Engineer: Our target is UvsY, a phage recombination mediator protein.

Target sequence: MNLEDLKEEAKKDLPILNHEHMEQESFKNQIIKPKWLEYKTNFEQLLIMRRSEHQKLYREKWEYYGGKSDAKVYAARPFDIKVLKNDLQMYIQSDDEILELQNKIAYYELIIKYIEGVVKSIDNRGWDIRHAQDWKKFEAGMI

Starting 80-residue minibinder: MDELFERLLAQIPEPALRRKVRRFYDREARRGSPRIQAVIAAIAVEIVLLENGKSPEEAKEAEDRVHKELREELERAERQ

Co-folded model of the target and the binder:
Amino acid sequence: MNLEDLKEEAKKDLPILNHEHMEQESFKNQIIKPKWLEYKTNFEQLLIMRRSEHQKLYREKWEYYGGKSDAKVYAARPFDIKVLKNDLQMYIQSDDEILELQNKIAYYELIIKYIEGVVKSIDNRGWDIRHAQDWKKFEAGMI
Amino acid sequence: MDELFERLLAQIPEPALRRKVRRFYDREARRGSPRIQAVIAAIAVEIVLLENGKSPEEAKEAEDRVHKELREELERAERQ
């Protein structure tokens, strides 16, 4: 269920295909909207966990680059450069583990943003069905 | 990293899930650096497991394990 998979599923869910039975197209919204909201919730849970992990990792790296970590940490990953307080942010923001975690967070944010767009399109779909039904009523009243 | 990734995928018993993870990885990792490719490989495992009924916690644990092993392989290769 990567971005491409979600796009493929949206292509199946969003079109109004049965113009003869707009009531059925309207009922479809009741099926697809909860599904897409569940997708959103699953990715939001992952994002919350990764943001919490990022806060903890950031503090850990602040200590590490500031020379304040446990001696075992420096035995495993030597770092003997004396970093001024003003430069700590630069070292942390270029740290590979921080960058990788930020990339995970960015990926989940991209997916959630796409899902939010699909949910908005489902709501718009409901409005489009209503307008099409109103046009049918207008045409029938002219006959 | 490709050999290690295939060994990690073999730990998923369902062949259909392994194919979904490979498809995800092949589509998403094509343009990334090795470190980004490792992140994408791990996310691919996580998302496919989540799609197939695993809890978010289980999916995260699998992702963390895959990412750790791939990162350690990359770090080993860089020291050589």

What is the site like?

Analyst: It is largely helical, with the target's F43, L46, Y107 and Y108 lying beside its charged R50, E100 and K104. Every structure and binding effect here is predicted by computation, not measured.

Engineer: Each mutant builds on the best design so far, the baseline. L50→Q: good idea or bad idea?

Analyst: Good idea; predicted affinity rises, making this the baseline. On helix 3, leucine only grazes target N42 and L46. Glutamine packs against both and hydrogen-bonds to the target's Q45 and N42 backbone, so an amide seems to suit this partly polar spot.

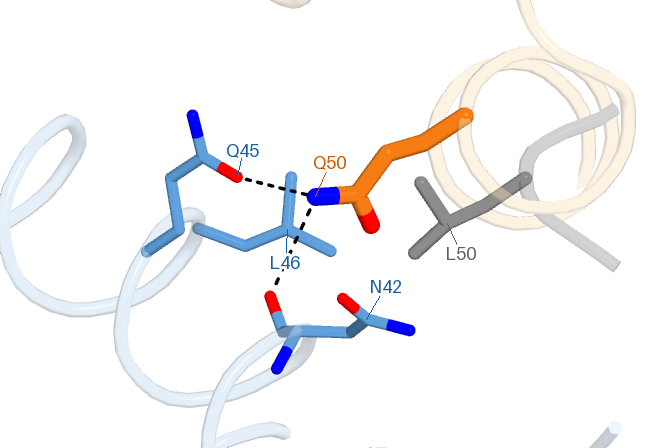
L50→Q by target N42, Q45 and L46, with the old side chain gray, the new orange and target residues blue. These views use one predicted model apiece and draw its polar contacts as dashes; the discussion ignores those that don't recur across predictions.

Engineer: With F24→Y and I47→M, should we expect improvement?

Analyst: No, expect a steep decline. Binder F24, on helix 2, contacts target M1, N2 and Y107, while I47, on helix 3, meets target F43 and Y108. The mutant has no reliable placement, and either mutation could be responsible.

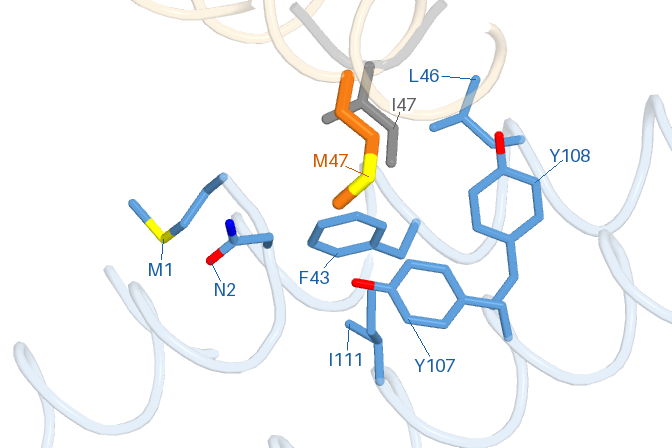
I47→M amid target F43, L46 and Y108.

Engineer: What's the verdict on K20→L?

Analyst: Unfavorable: weaker predicted binding. Neither side chain keeps a target contact from this helix 2 position, so contacts don't explain the drop.

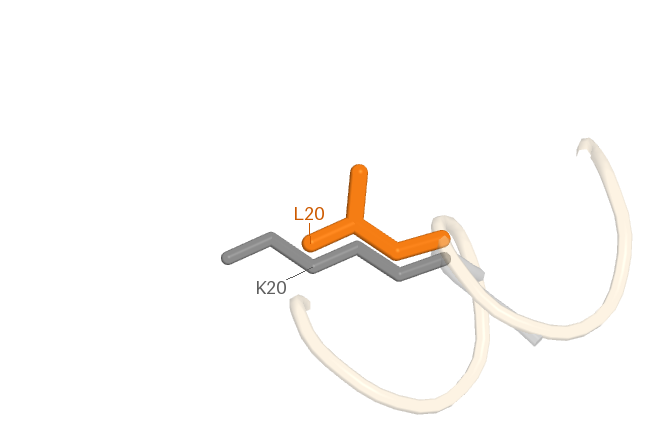
K20→L, with no target residue near enough to draw.

Engineer: Rate E14→M, K20→L and I36→G together.

Analyst: Highly beneficial, as modelled, and our new baseline. The binder shifts, and two previously unengaged positions find partners: loop residue M14 lies against target K35, W36 and Y39, and L20 against target I111 and Y114. Binder position 36 still just brushes target N103. Binder A16 and L17 also reach target W36, while salt bridges to target D5 disappear. Covering aromatic surface probably helps, though no single mutation can take credit.

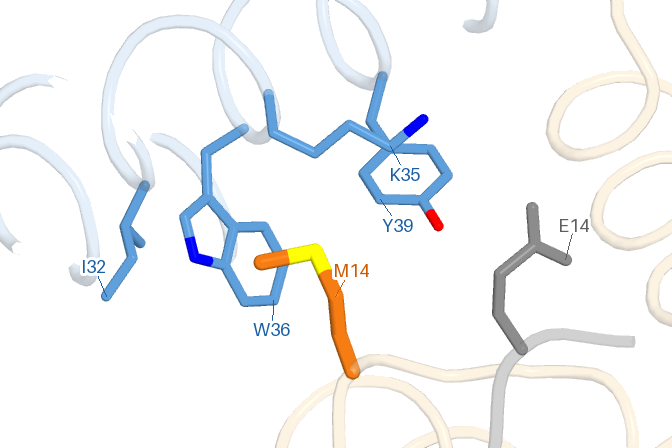
E14→M by target K35, W36 and Y39, with the old binder overlaid on the new pose.

Engineer: Does binding rise after M14→D, A16→V and E63→A?

Analyst: No, it is predicted to fall sharply. In a shifted pose, aspartate hydrogen-bonds to target Y39 but loses methionine's packing and approaches the target's like-charged E9. Binder position 16 trades target W36 for K35 and E38. On helix 4, alanine gives up salt bridges to target R50 and K104.

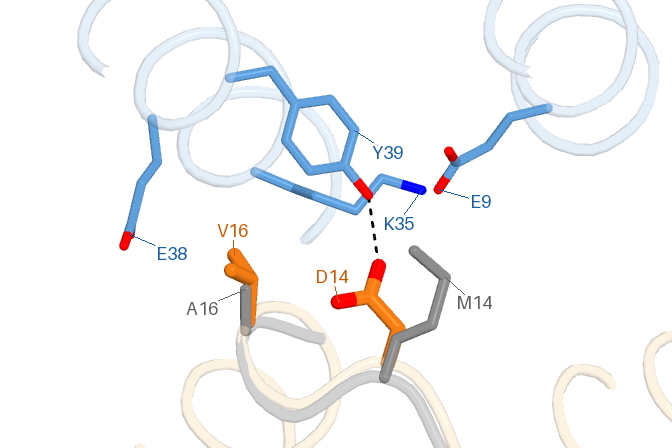
M14→D and A16→V near target E9, K35, E38 and Y39, with the old binder overlaid on the new pose.

Engineer: E28→R: good idea or bad?

Analyst: Bad idea; predicted binding plunges. Binder E28, on helix 2, rests against target Y107 and hydrogen-bonds to it. Arginine yields no convincing pose, perhaps because it cannot accept a hydrogen bond from that tyrosine.

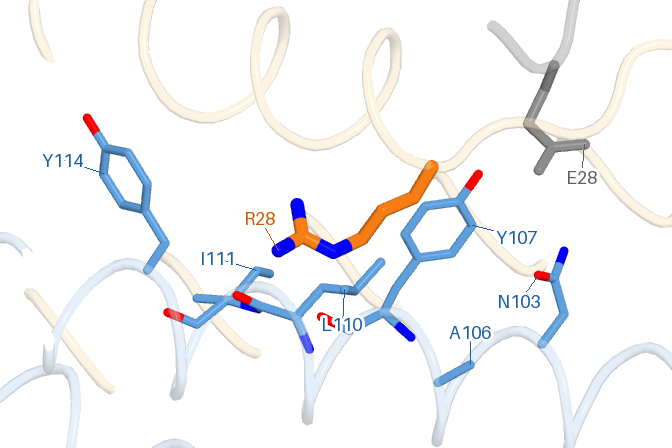
E28→R near target Y107, overlaid on the earlier pose.

Engineer: Should M14→I, I43→L and E51→D improve things?

Analyst: No, expect no meaningful change, so the baseline stays. Isoleucine keeps methionine's partners and adds target I32. On helix 3, leucine retains target Y108 but exchanges F43 and K104 for I111. Aspartate preserves the salt bridge to target K35 and hydrogen bond to Y39. Similar chemistry appears to do similar work.

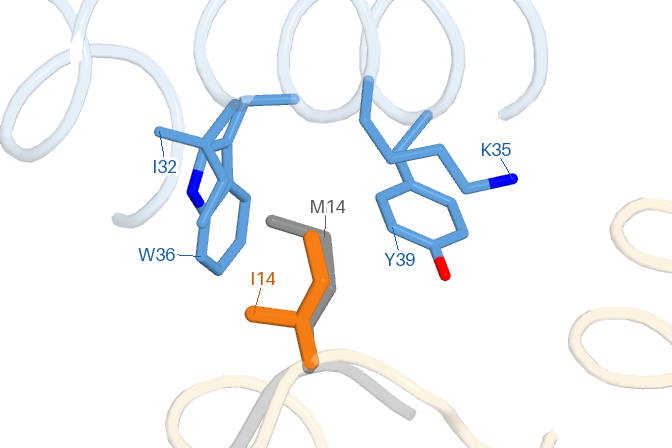
M14→I beside target I32, K35, W36 and Y39.

Engineer: Your verdict on R27→Q, E63→R and D64→L?

Analyst: Unfavorable: much weaker predicted binding, with no dependable pose. Binder R27 only skims target Y107, but E63 and D64 both pair with target R50. Removing both acids while adding a positive charge there may cause repulsion.

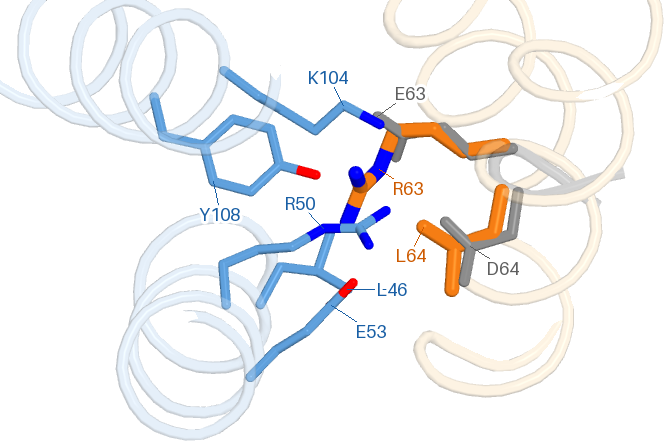
E63→R and D64→L near target R50, E53 and K104, overlaid on the earlier pose.

Engineer: Rate M14→V, E28→P and R35→E.

Analyst: Very harmful, most likely; no clear pose emerges. Valine could cover less of target W36 and Y39, and proline could distort helix 2 while losing the bond to target Y107. Binder R35 pairs with target E100, which glutamate would tend to repel. These effects can't be separated.

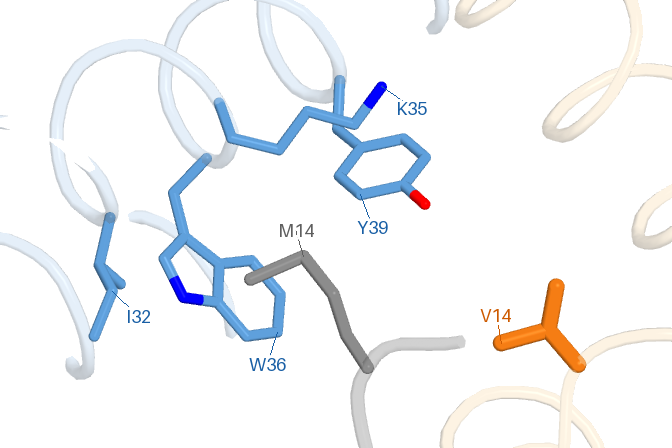
M14→V near target W36 and Y39, overlaid on the earlier pose.

Engineer: Determine whether binding rises after I40→V and E46→R.

Analyst: No, computed binding falls steeply, and placement becomes uncertain. On helix 3, I40 touches target Y107, and E46 touches target F43 and L46. Valine may leave a gap, and arginine may be unwelcome near target R50.

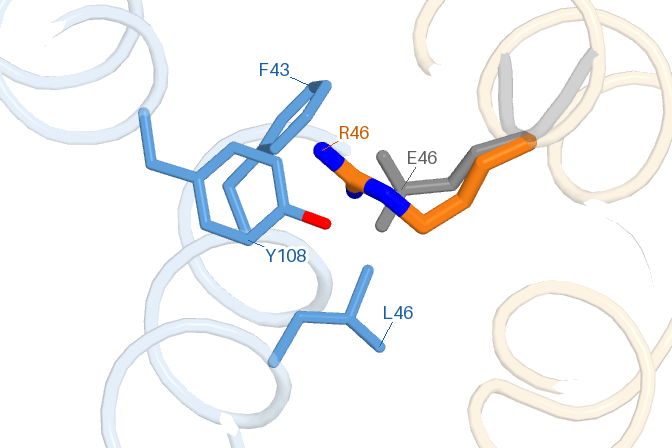
E46→R by target F43, L46 and Y108, overlaid on the earlier pose.

Engineer: A16→F with E51→I: good idea or bad?

Analyst: Neither, really. Predicted binding holds steady, and the baseline stands. Binder position 16 leaves target W36 for L6, E9, A10 and Y114, while isoleucine forfeits the polar bonds to target K35 and Y39. Binder M14 and L17 also change partners. Gains and losses may cancel.

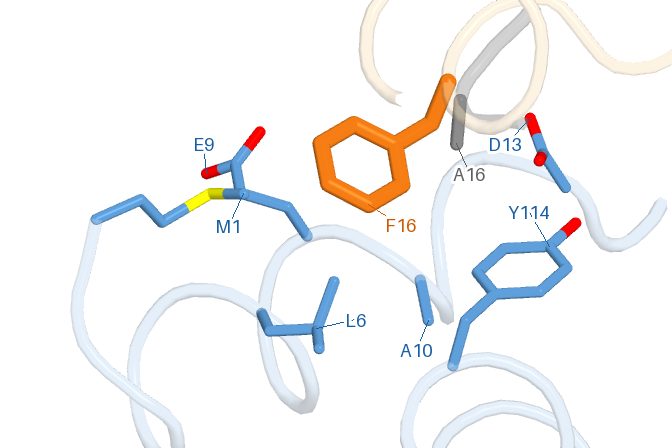
A16→F near target L6, D13 and Y114, with the old binder overlaid on the new pose.

Engineer: Should we expect gains from I43→A, Q50→A and D64→Q?

Analyst: No, expect a large decline, without a trustworthy pose. Binder I43 nestles against target F43, K104 and Y108; Q50 hydrogen-bonds to target N42; D64 pairs with target R50. The mutant plausibly weakens all three attachments.

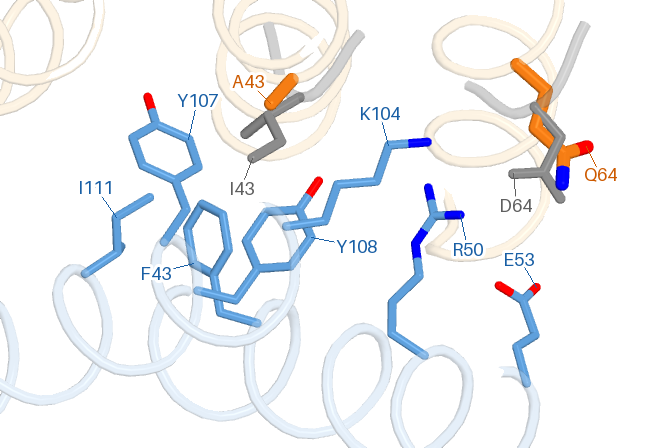
I43→A and D64→Q among target F43, R50, K104 and Y108.

Engineer: What's the verdict on E28→K and E63→D?

Analyst: Unfavorable: far weaker modelled binding and no settled pose. Aspartate keeps the charge facing target R50 and K104 but has less reach. Lysine, like arginine earlier, cannot accept a hydrogen bond from target Y107, making it a suspect.

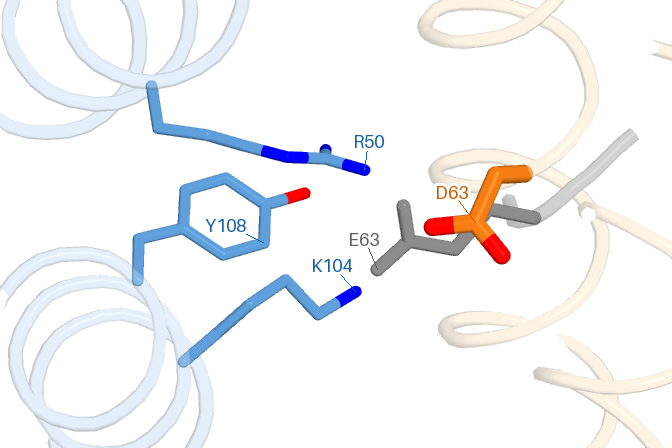
E63→D by target R50, K104 and Y108, overlaid on the earlier pose.

Engineer: Rate L20→F, E28→F and E46→A.

Analyst: Strongly harmful, by prediction, with the pose unresolved. Phenylalanine might crowd target I111 and Y114 where leucine fits. The other mutations remove the acid bonded to target Y107 and trim a side chain resting on target F43 and L46.

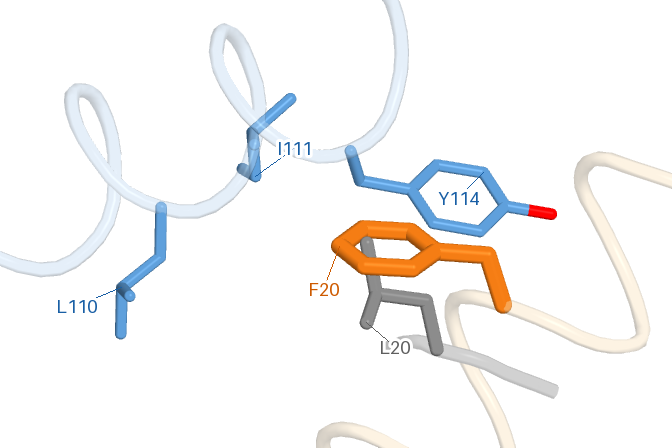
L20→F beside target L110, I111 and Y114.

Engineer: Does binding rise with A16→V, L17→K and F24→Y?

Analyst: No, predicted binding drops heavily, with no credible pose. Binder A16 and L17 cover target W36, and F24 meets target Y107, L110 and I111. A charge and a hydroxyl may be costly to bury there, although F24→Y never appears alone.

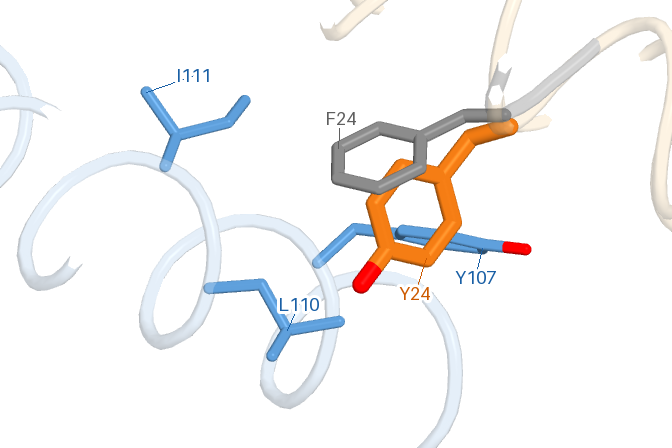
F24→Y near target Y107, L110 and I111, overlaid on the earlier pose.

Engineer: E63→Y plus R71→G: good idea or bad?

Analyst: Bad idea; expected binding is far weaker and the pose unclear. Both helix 4 residues form salt bridges, E63 with target R50 and K104, R71 with target E100. Neither replacement is charged, and tyrosine's bulk may also interfere.

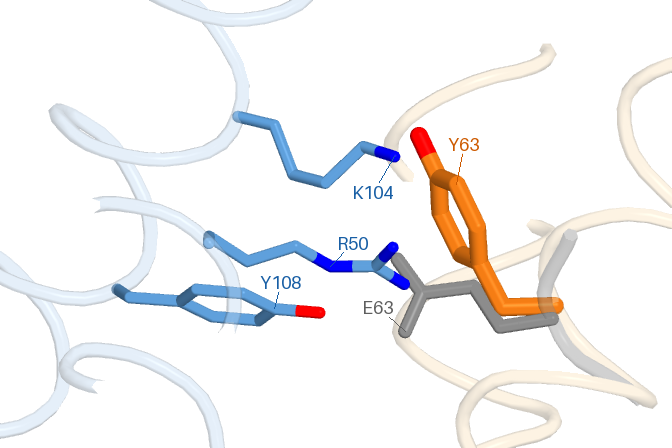
E63→Y facing target R50, K104 and Y108.

Engineer: If we introduce L49→A and E63→G, should the binder improve?

Analyst: Yes, improvement is expected, and this becomes the baseline. Binder position 49 has no lasting target contact either way. Glycine loses the bonds to target R50, K104 and Y108, but binder E46 now pairs with target R50, and binder R35 and H67 gain contacts with target E100. Neighbors may be compensating, though neither mutation is isolated.

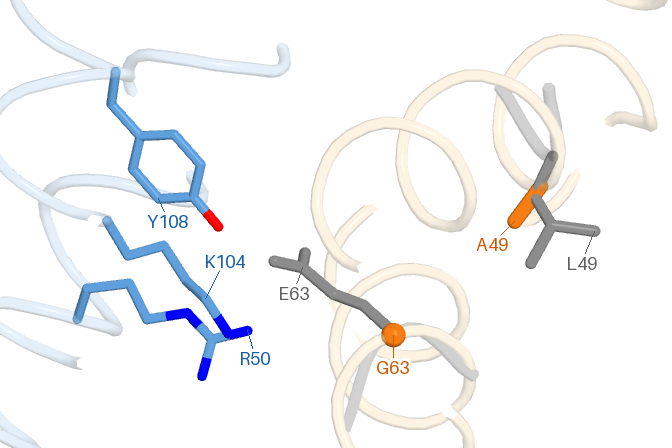
E63→G and L49→A, with target R50, K104 and Y108.

Engineer: What's the verdict on R23→E?

Analyst: Indifferent: no real predicted change, so arginine stays. From helix 2 it touches target M1 and forms a salt bridge with target E9. Glutamate keeps neither, while binder M14 picks up target I32. That bridge seems dispensable.

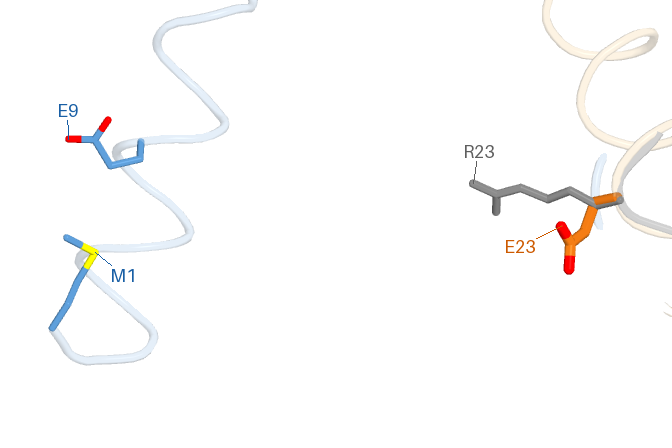
R23→E near target M1 and E9.

Engineer: Which design comes out best?

Analyst: The one carrying E14→M, K20→L, I36→G, L49→A, L50→Q and E63→G. It is predicted to bind far better than the start, with a confidently modelled interface.

Final sequence: MDELFERLLAQIPMPALRRLVRRFYDREARRGSPRGQAVIAAIAVEIVAQENGKSPEEAKEAGDRVHKELREELERAERQ

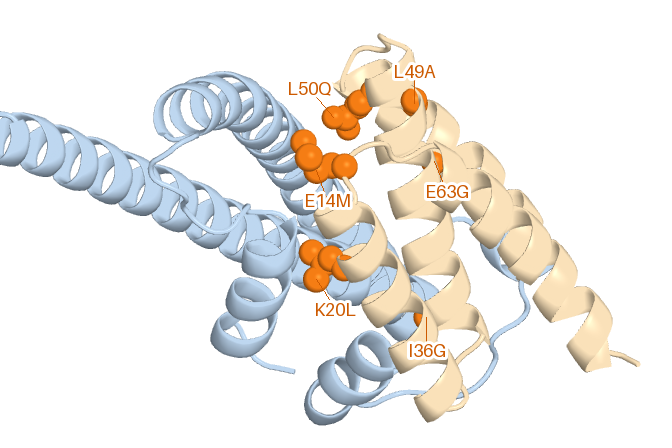
The final complex, with the target pale blue, the binder pale orange and changed side chains as orange spheres.

Engineer: So what does this target want?

Analyst: The predictions favor broad nonpolar coverage. Binder M14, A16 and L17 cover the patch around target W36 and Y39, and isoleucine appears acceptable at 14. Binder L20 and F24 meet the surface around target I111, while I40, I43 and I47 cover target Y107, Y108 and F43.

Around that, they favor matched polar groups: an acid at binder 28 for target Y107, an amide at 50 for target N42, acids at 46 and 64 for target R50, and arginines at 35 and 71 for target E100. Binder E63 can be spared in at least one setting.

They disfavor a positive charge at binder 28 most clearly. Combined mutants also suggest avoiding charges at binder 14 and 17, tyrosine at 24, alanine at 43 and arginine facing target R50.